The binder covers a helical face of the LXG domain of a WXG superfamily protein from Butyrivibrio. Aspartates and glutamates are plentiful on this surface, interspersed with leucines, alanines, neutral polar residues and a few basic side chains.

Target sequence: MIFSAMMNPEIILLQRKIADYPERIDKMQKRYALVRAPKANNIESAIKGLNAYILQLKVNSGSFDKISEFINADLKRLEELMQEAWNGEDDSKESLQLSHVQLQHAAATVETYCRSIDAQLDGAQVALDKLKLAQKQKKTFDVVNLLAMIEKGDGYTL

Starting design, a 79-residue minibinder: MTPEEIAKGKAELAKLIEKGEKLIASGKLSEKDKKRLKKRIKRWKRQQRIVKFFSAEHMASILADGIKFIAALLEKAKQ

The two are predicted to dock like this:
Amino acid sequence: MIFSAMMNPEIILLQRKIADYPERIDKMQKRYALVRAPKANNIESAIKGLNAYILQLKVNSGSFDKISEFINADLKRLEELMQEAWNGEDDSKESLQLSHVQLQHAAATVETYCRSIDAQLDGAQVALDKLKLAQKQKKTFDVVNLLAMIEKGDGYTL
Amino acid sequence: MTPEEIAKGKAELAKLIEKGEKLIASGKLSEKDKKRLKKRIKRWKRQQRIVKFFSAEHMASILADGIKFIAALLEKAKQ
Repeated sequence: MIFSAMMNPEIILLQRKIADYPERIDKMQKRYALVRAPKANNIESAIKGLNAYILQLKVNSGSFDKISEFINADLKRLEELMQEAWNGEDDSKESLQLSHVQLQHAAATVETYCRSIDAQLDGAQVALDKLKLAQKQKKTFDVVNLLAMIEKGDGYTL
Repeated sequence: MTPEEIAKGKAELAKLIEKGEKLIASGKLSEKDKKRLKKRIKRWKRQQRIVKFFSAEHMASILADGIKFIAALLEKAKQ
């Protein structure tokens, strides 16, 4: 929804940007949700699948990091505008405070996805290291079980 | 979260950041692991600013994951 004109056009533009973050984050989450743990029944295929999975996770991690940087920059600017409204005679104080809460919630949502990706990357890396060692030693490994544990998010228990 | 829980969450994140920075400075990490840790530290610093908007469960998960991550890197550095 486009706000009615306030007297300060910078505030209006910033508040529009803040209002758009939930939709942008939702689209990014939907793309991230397509990234799935590989399925394989042998070490070679599992290593190939894990490398591809890790690459996809890193791409999505970068996207969430970038939007988090934008959100933090907007938080800084919004806080400056809030201080200016506090020091002056400005009716926008309450509207800016609402925008501030909205923006902080968006930041927290992004951090939830960053944590999920970090856990998946950490588990996938552990699994990859174990499979590469087994391959180097020409040993067998229960690949199906390993990948099932990664799919459930139990990578640290490997 | 209570104000006390928020303060504790911020302090615990600061401890993770300090441990991570000391581990990087030690020179014991591979370049790959150093990059992973630097990225994690950047995220922990970002998270410190918004702790009050996390649930207690989410804060605990961030800390637990961070502790496990540091422990895994320390174990690799002993090799």

The binder's second helix presents Arg36, Lys39, Arg40, Arg43 and Arg46 to target Asp65, Glu111, Asp118 and Asp122. Its third helix reaches target Arg115, Asp129 and Tyr156. All structures and outcomes here are predicted, and none has been measured. Each mutant is made from, and compared with, the best design so far. Substitutions always refer to the binder and carry forward only where stated.

## Mutant 1

Q: What does K32E+R49K+F53Y do to the starting design?

A: It ranks better, and all three substitutions carry forward. Binder Tyr53 keeps the phenylalanine's packing against target Gln104, adds Leu75, and hydrogen-bonds to Glu79 and His100. Position 32 loses its hydrogen bond to target Gln125, and position 49 its faint contact with target Asn72. The new hydroxyl may contribute, but its effect is not isolated.

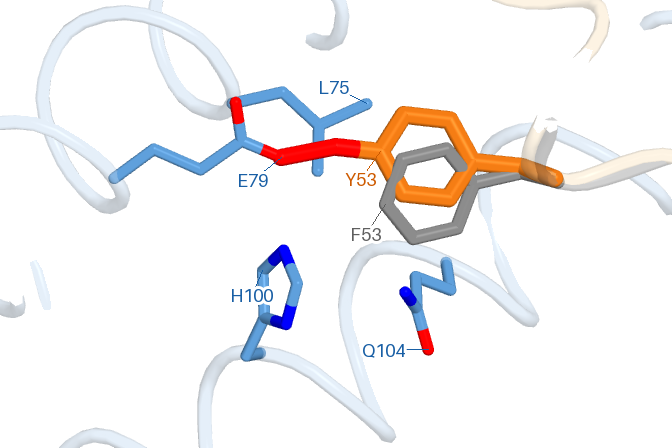
F53Y near target Leu75, Glu79, His100 and Gln104, with the old binder overlaid on the new pose (old side chain gray, new orange, target residues blue). Dashes in these pictures mark polar contacts in a single prediction; only those that persist from model to model count as bonds in the text.

## Mutant 2

Q: How does R36K+R43M+R46Y+K68Q fare?

A: It ranks far worse, with no reliable placement on the target. The three replaced arginines form salt bridges to target Asp65, Glu111, Asp118 and Asp122. Methionine and tyrosine are uncharged, so lost charge pairing is a plausible cause.

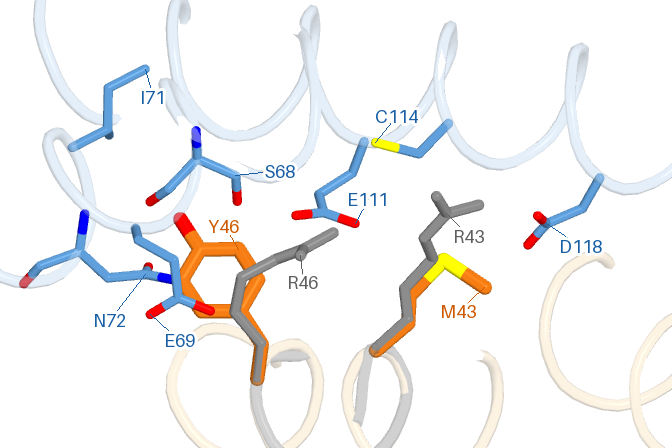
R46Y and R43M, overlaid on the earlier pose, near target Ser68, Glu111 and Asp118.

## Mutant 3

Q: What about R36Y alone?

A: The substitution is expected to hurt. Binder Arg36 pairs with target Asp122 and lies against Gln125, whereas tyrosine offers only a hydrogen bond to that aspartate. A neutral donor seems a poorer partner here than a positive charge.

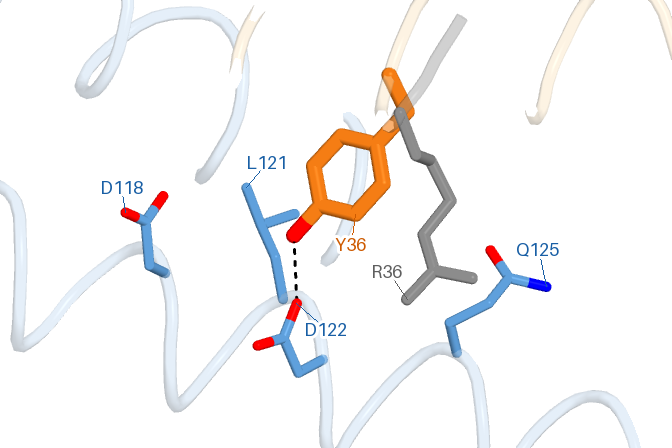
R36Y beside target Asp122 and Gln125.

## Mutant 4

Q: Where does R43M+R46Y+Y53K land?

A: It is predicted to impair binding severely, and the binder's position becomes uncertain. Binder Arg36 remains this time, but that is not enough when the arginines serving target Asp65, Glu111 and Asp118 are removed along with the tyrosine.

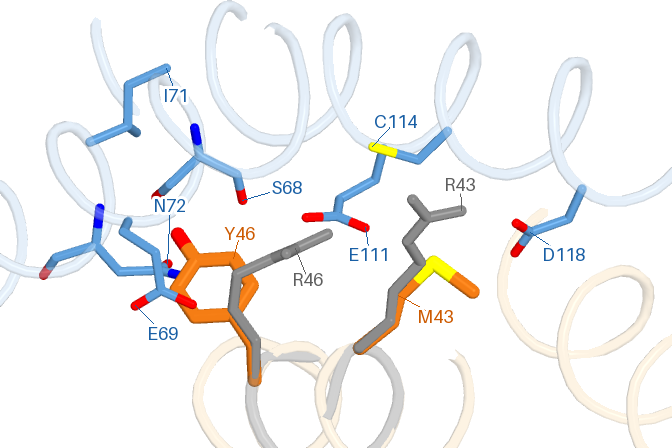
R46Y and R43M on the earlier pose, with target Ser68, Glu111 and Cys114.

## Mutant 5

Q: What follows from Q47S+F69T+K76R?

A: The predicted effect is negative. Binder Ser47 loses the glutamine's hydrogen bond to target Glu111, and binder Thr69 only grazes target Asp122, where phenylalanine packs. Position 76 keeps its salt bridge to target Asp129, so the two shortened side chains are the likelier cause.

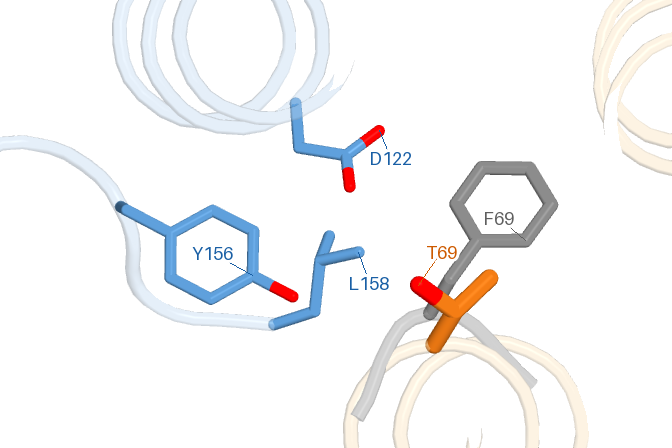
F69T near target Asp122 and Tyr156.

## Mutant 6

Q: How does R40K+R43M+R46H compare?

A: It ranks far worse and yields no dependable complex. Lysine preserves the charge facing target Asp118 and Asp122. However, methionine and the shorter, mostly neutral histidine probably cannot replace the arginine bridges to target Asp65 and nearby acids.

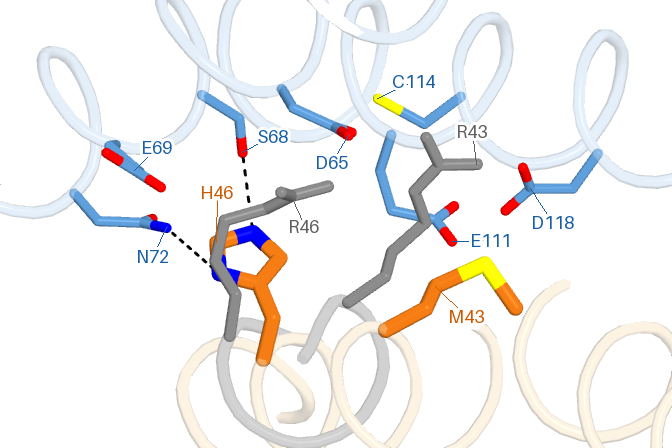
R46H and R43M with target Asp65, Glu111 and Asp118.

## Mutant 7

Q: What does Y53K do by itself?

A: Predicted binding is about unchanged, so binder Tyr53 stays. Lysine gives up target Leu75, Glu79 and His100 but packs against and hydrogen-bonds to Gln104, while binder Ile62 gains packing on target Arg115. These exchanges may balance, suggesting that the ring is dispensable.

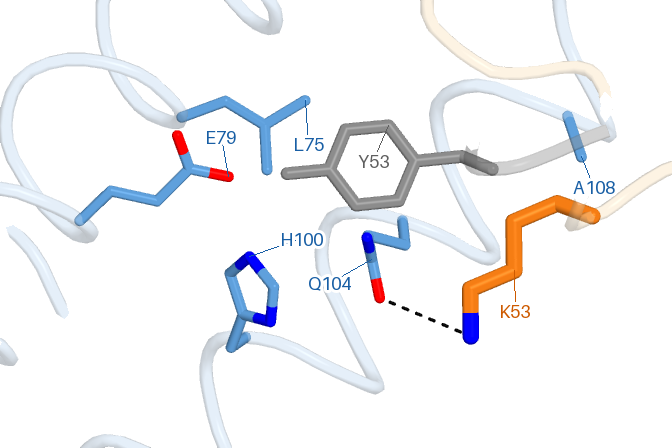
Y53K among target Leu75, Glu79, His100 and Gln104.

## Mutant 8

Q: And R43M+R46H+Q48E+Y53R?

A: This mutant is expected to reduce affinity sharply, and no convincing arrangement emerges. Binder Gln48 has no stable contact to lose, and position 53 tolerates lysine. Suspicion therefore falls on losing the arginines that share target Asp65.

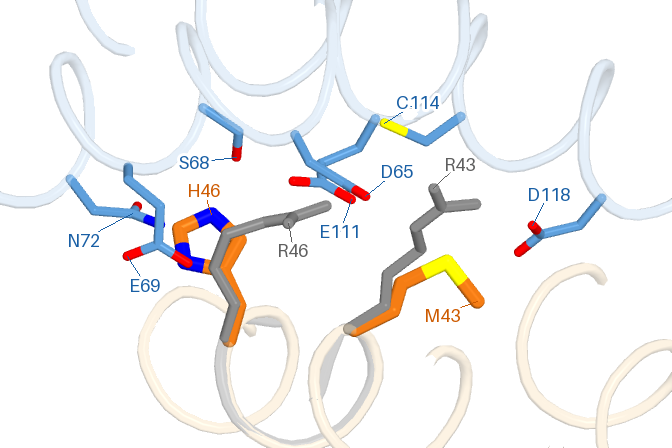
R46H and R43M on the earlier pose, near target Asp65, Glu111 and Asp118.

## Mutant 9

Q: What happens with R40N+Y53L+I62W+D65I?

A: The predicted effect is strongly negative, with no trustworthy pose. The substitutions remove the charges pairing binder Arg40 with target Asp118 and Asp122, and binder Asp65 with target Arg115. Leucine also lacks tyrosine's hydroxyl, and tryptophan adds bulk. Their separate costs are unknown.

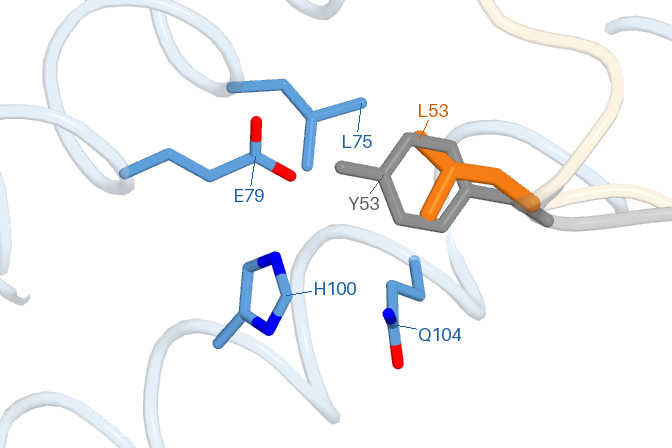
Y53L on the earlier pose, beside target Leu75, Glu79 and His100.

## Mutant 10

Q: Does R40F+R43L+F54Y+K68E help or hurt?

A: It is expected to hurt badly, and the binder cannot be placed with confidence. Both arginines that pair with target Asp118 become hydrophobic, and a lysine next to target Tyr156 becomes acidic. That shift in charge probably suits this acidic face poorly.

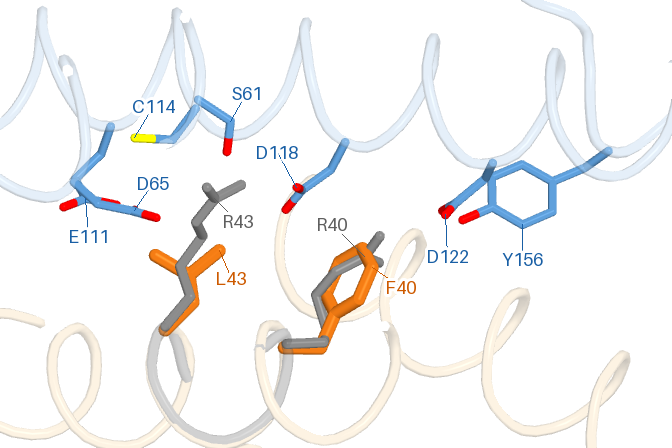
R43L and R40F on the earlier pose, with target Asp65, Asp118 and Asp122.

## Mutant 11

Q: How does Q47N+Y53K+K76F rank?

A: It ranks far worse, without a credible docked structure. Since Y53K alone is neutral, the likelier causes are shortening the amide that hydrogen-bonds to target Glu111 and removing the charge paired with target Asp129.

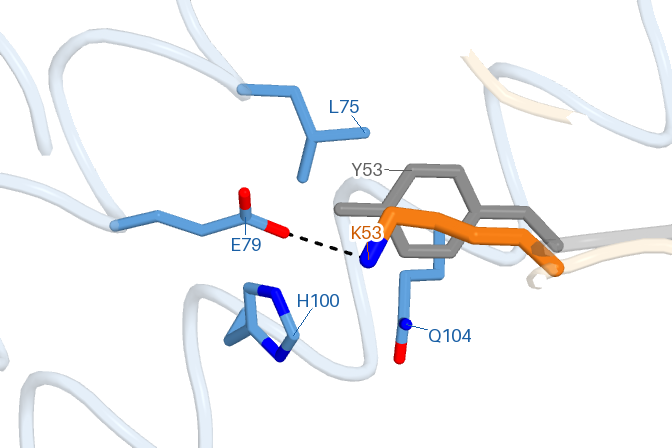
Y53K near target Glu79, His100 and Gln104.

## Mutant 12

Q: What is the effect of H58L?

A: It is predicted to improve binding greatly and carries forward. Histidine rests against target Arg115, while leucine only brushes target Ala108, Glu111, Thr112 and Arg115. These contacts do not explain the gain, though leucine's hydrophobicity or its preference for helices might contribute.

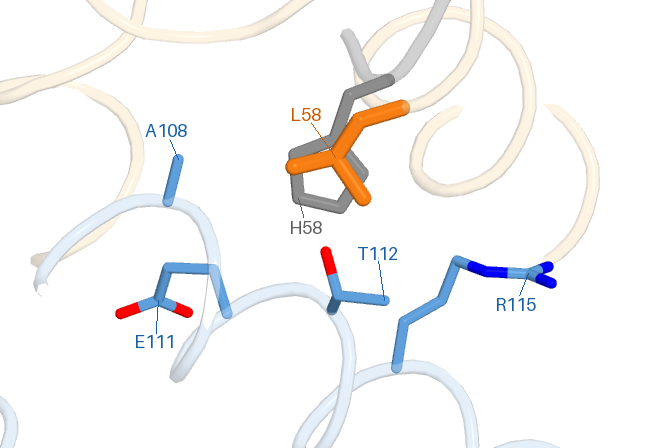
H58L beside target Ala108, Glu111, Thr112 and Arg115.

## Mutant 13

Q: Where does R43L+Y53T+K68Y stand?

A: It ranks far worse, leaving the binding geometry unresolved. Binder Arg46 remains, but leucine cannot reproduce binder Arg43's bonds to target Ser61, Asp65 and Asp118. The other substitutions, facing target Gln104 and Tyr156, may add to the cost.

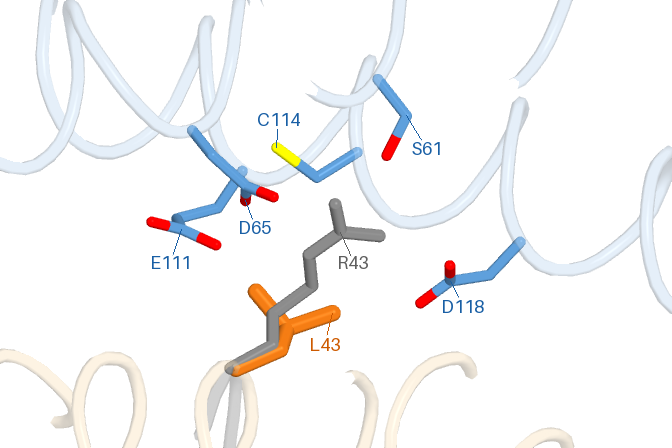
R43L on the earlier pose, near target Ser61, Asp65 and Asp118.

## Mutant 14

Q: What comes of K39N+R46Y+K68R?

A: It is expected to reduce affinity greatly. Binder Tyr46 packs against target Ser68, Asn72 and Glu111 and bonds to the serine's backbone, but the bridges to target Asp65 and Glu111 are gone. Position 39 loses target Ser61 and Asp65, while position 68 keeps target Tyr156. The new packing apparently cannot offset the combined losses.

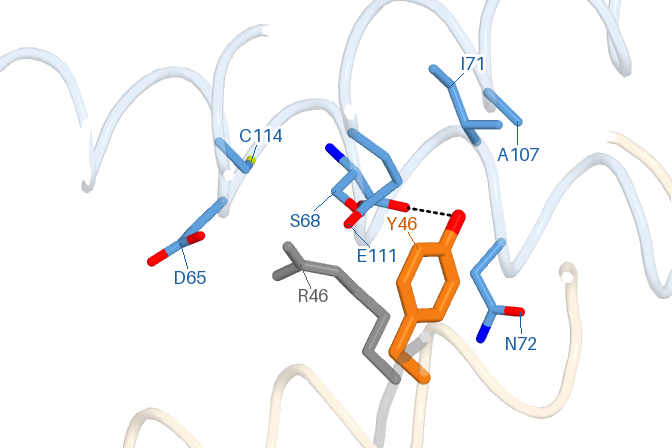
R46Y among target Asp65, Ser68, Asn72 and Glu111.

## Mutant 15

Q: What about R36K+R43M+R46H+Y53R?

A: The predicted effect is strongly negative, and no reliable complex forms in the model. Even with binder Leu58 present, a mutant lacking both arginines at target Asp65 fares poorly, consistent with their acting as anchors.

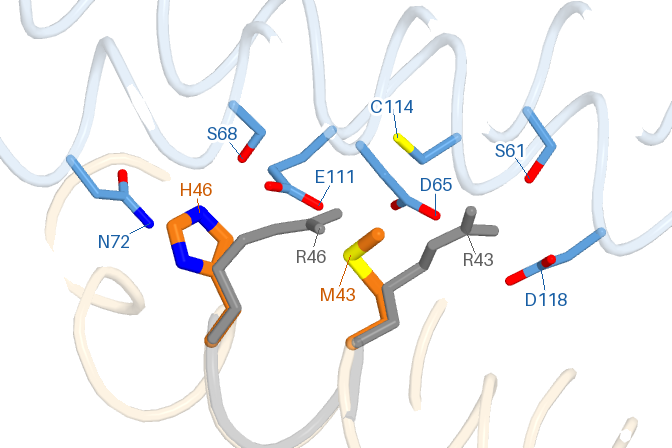
R43M and R46H on the earlier pose, with target Asp65, Glu111 and Asp118.

## Mutant 16

Q: Which way does E32T+Q47Y+F54R+K68I go?

A: It is predicted to impair binding substantially. Binder Arg54 gains a salt bridge to target Glu111, but that glutamate loses its bridge from binder Arg46, its hydrogen bond from position 47 and its packing with binder Ile50. Position 68 also lets go of target Tyr156. The new arginine may compete for an already occupied partner.

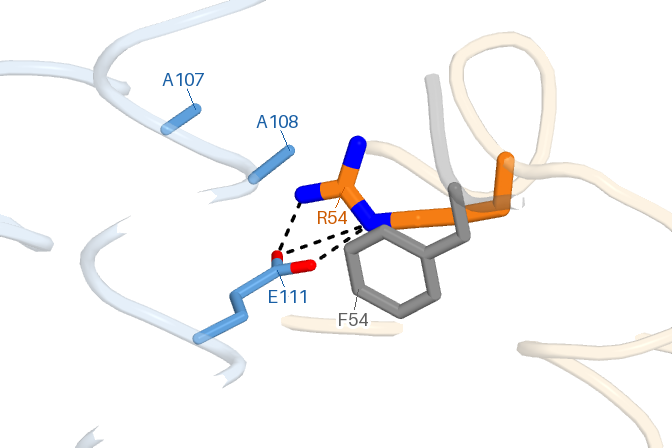
F54R beside target Ala107, Ala108 and Glu111.

## Mutant 17

Q: How does R36T+Q47Y+L58V do?

A: It ranks far worse, with the binder's placement in doubt. Threonine removes the charge facing target Asp122, tyrosine replaces the amide bonded to target Glu111, and valine favors helices less than leucine does. Any of these could contribute.

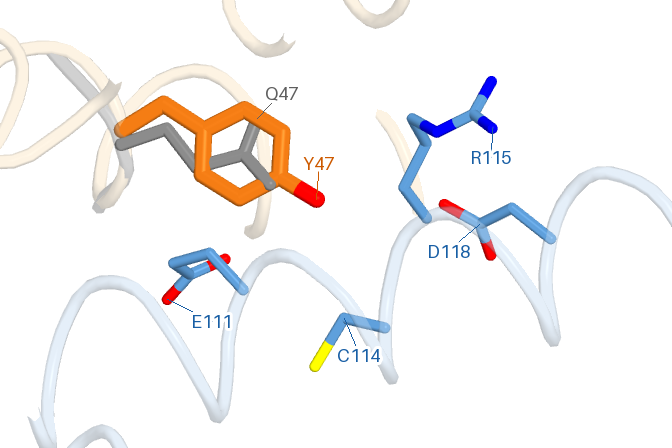
Q47Y on the earlier pose, near target Glu111, Cys114 and Arg115.

## Mutant 18

Q: What does E21K+R36K+R46H+Y53R bring?

A: It is expected to hurt greatly, and no clear pose results although binder Arg43 is intact. Binder Glu21 has no lasting target contact. Losing binder Arg46's bridges to target Asp65 and Glu111 is a plausible cause, but it is not tested separately.

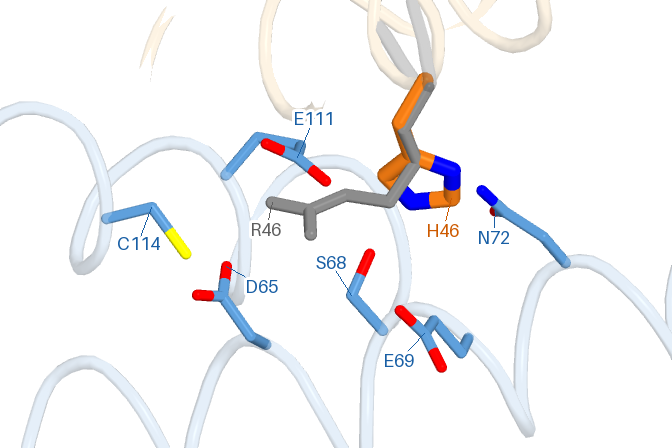
R46H on the earlier pose, beside target Asp65, Ser68 and Glu111.

## Mutant 19

Q: How does K39W+W44S+M59Q+S61A fare?

A: It is expected to enhance affinity, and all four substitutions carry forward. Binder Trp39 trades lysine's bonds to target Ser61 and Asp65 for packing against target Lys58, Asp118 and Leu121. Positions 44 and 59 make no stable contact before or after, and binder Ala61 loosens the contact with target Arg115.

Nearby, binder Arg36 switches its bridge from target Asp122 to Asp129, binder Arg40 swaps its bridge and packing at target Asp118 for a backbone hydrogen bond, and binder Arg46 gains packing on target Glu69. The broad indole ring may drive the gain, but no mutant isolates it.

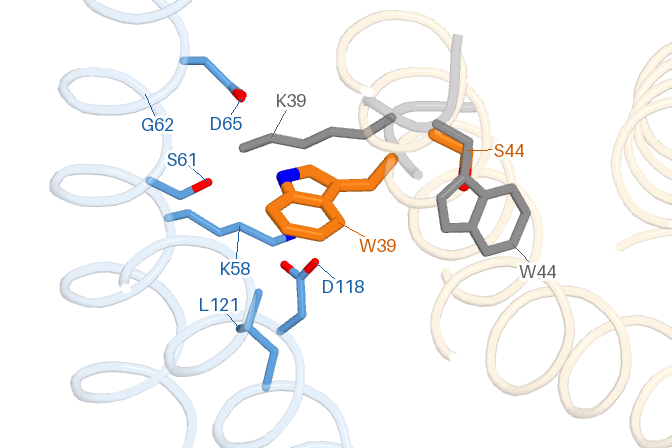
K39W and W44S with target Lys58, Ser61, Asp65, Asp118 and Leu121.

## What this target wants

The best design overall is mutant 19, which ranks far better than the start and has a confidently predicted interface. It carries K32E+K39W+W44S+R49K+F53Y+H58L+M59Q+S61A.

Final sequence: MTPEEIAKGKAELAKLIEKGEKLIASGKLSEEDKKRLKWRIKRSKRQQKIVKYFSAELQAAILADGIKFIAALLEKAKQ

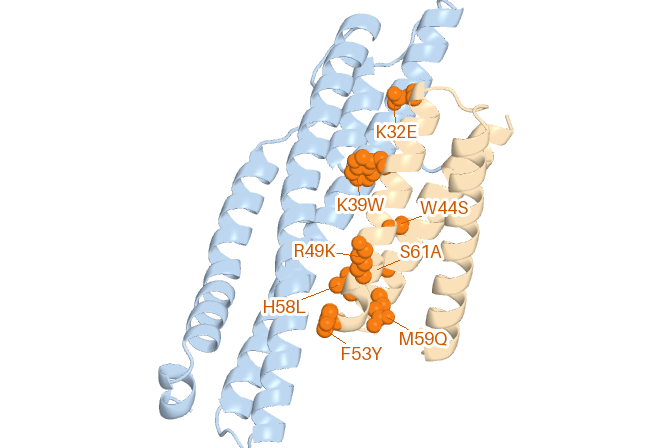
The final complex, with the target pale blue, the binder pale orange and side chains that differ from the start as orange spheres.

The predictions favor long, positive side chains at the center: binder Arg43 and Arg46 together engage target Asp65, Glu111 and Asp118. Every mutant replacing either ranks far worse, although neither is changed alone. At binder position 36, arginine is preferred to tyrosine. Combined substitutions also suggest keeping binder Gln47 for target Glu111, binder Asp65 for target Arg115, binder Phe69 for target Asp122, and a positive charge at 76 for target Asp129.

Around this polar center, the favored design uses hydrophobic packing. Binder Leu58, which ends up against target Ala108, gives the clearest single gain. Binder Trp39 lies against target Leu121, while binder Ile50 and Phe54 cover target Leu75 and Ala107, respectively. Position 53 accepts tyrosine or lysine.

The predictions argue against neutralizing the central arginines, shortening positions 47 and 69 together, or crowding target Glu111 with new partners at the expense of its existing ones.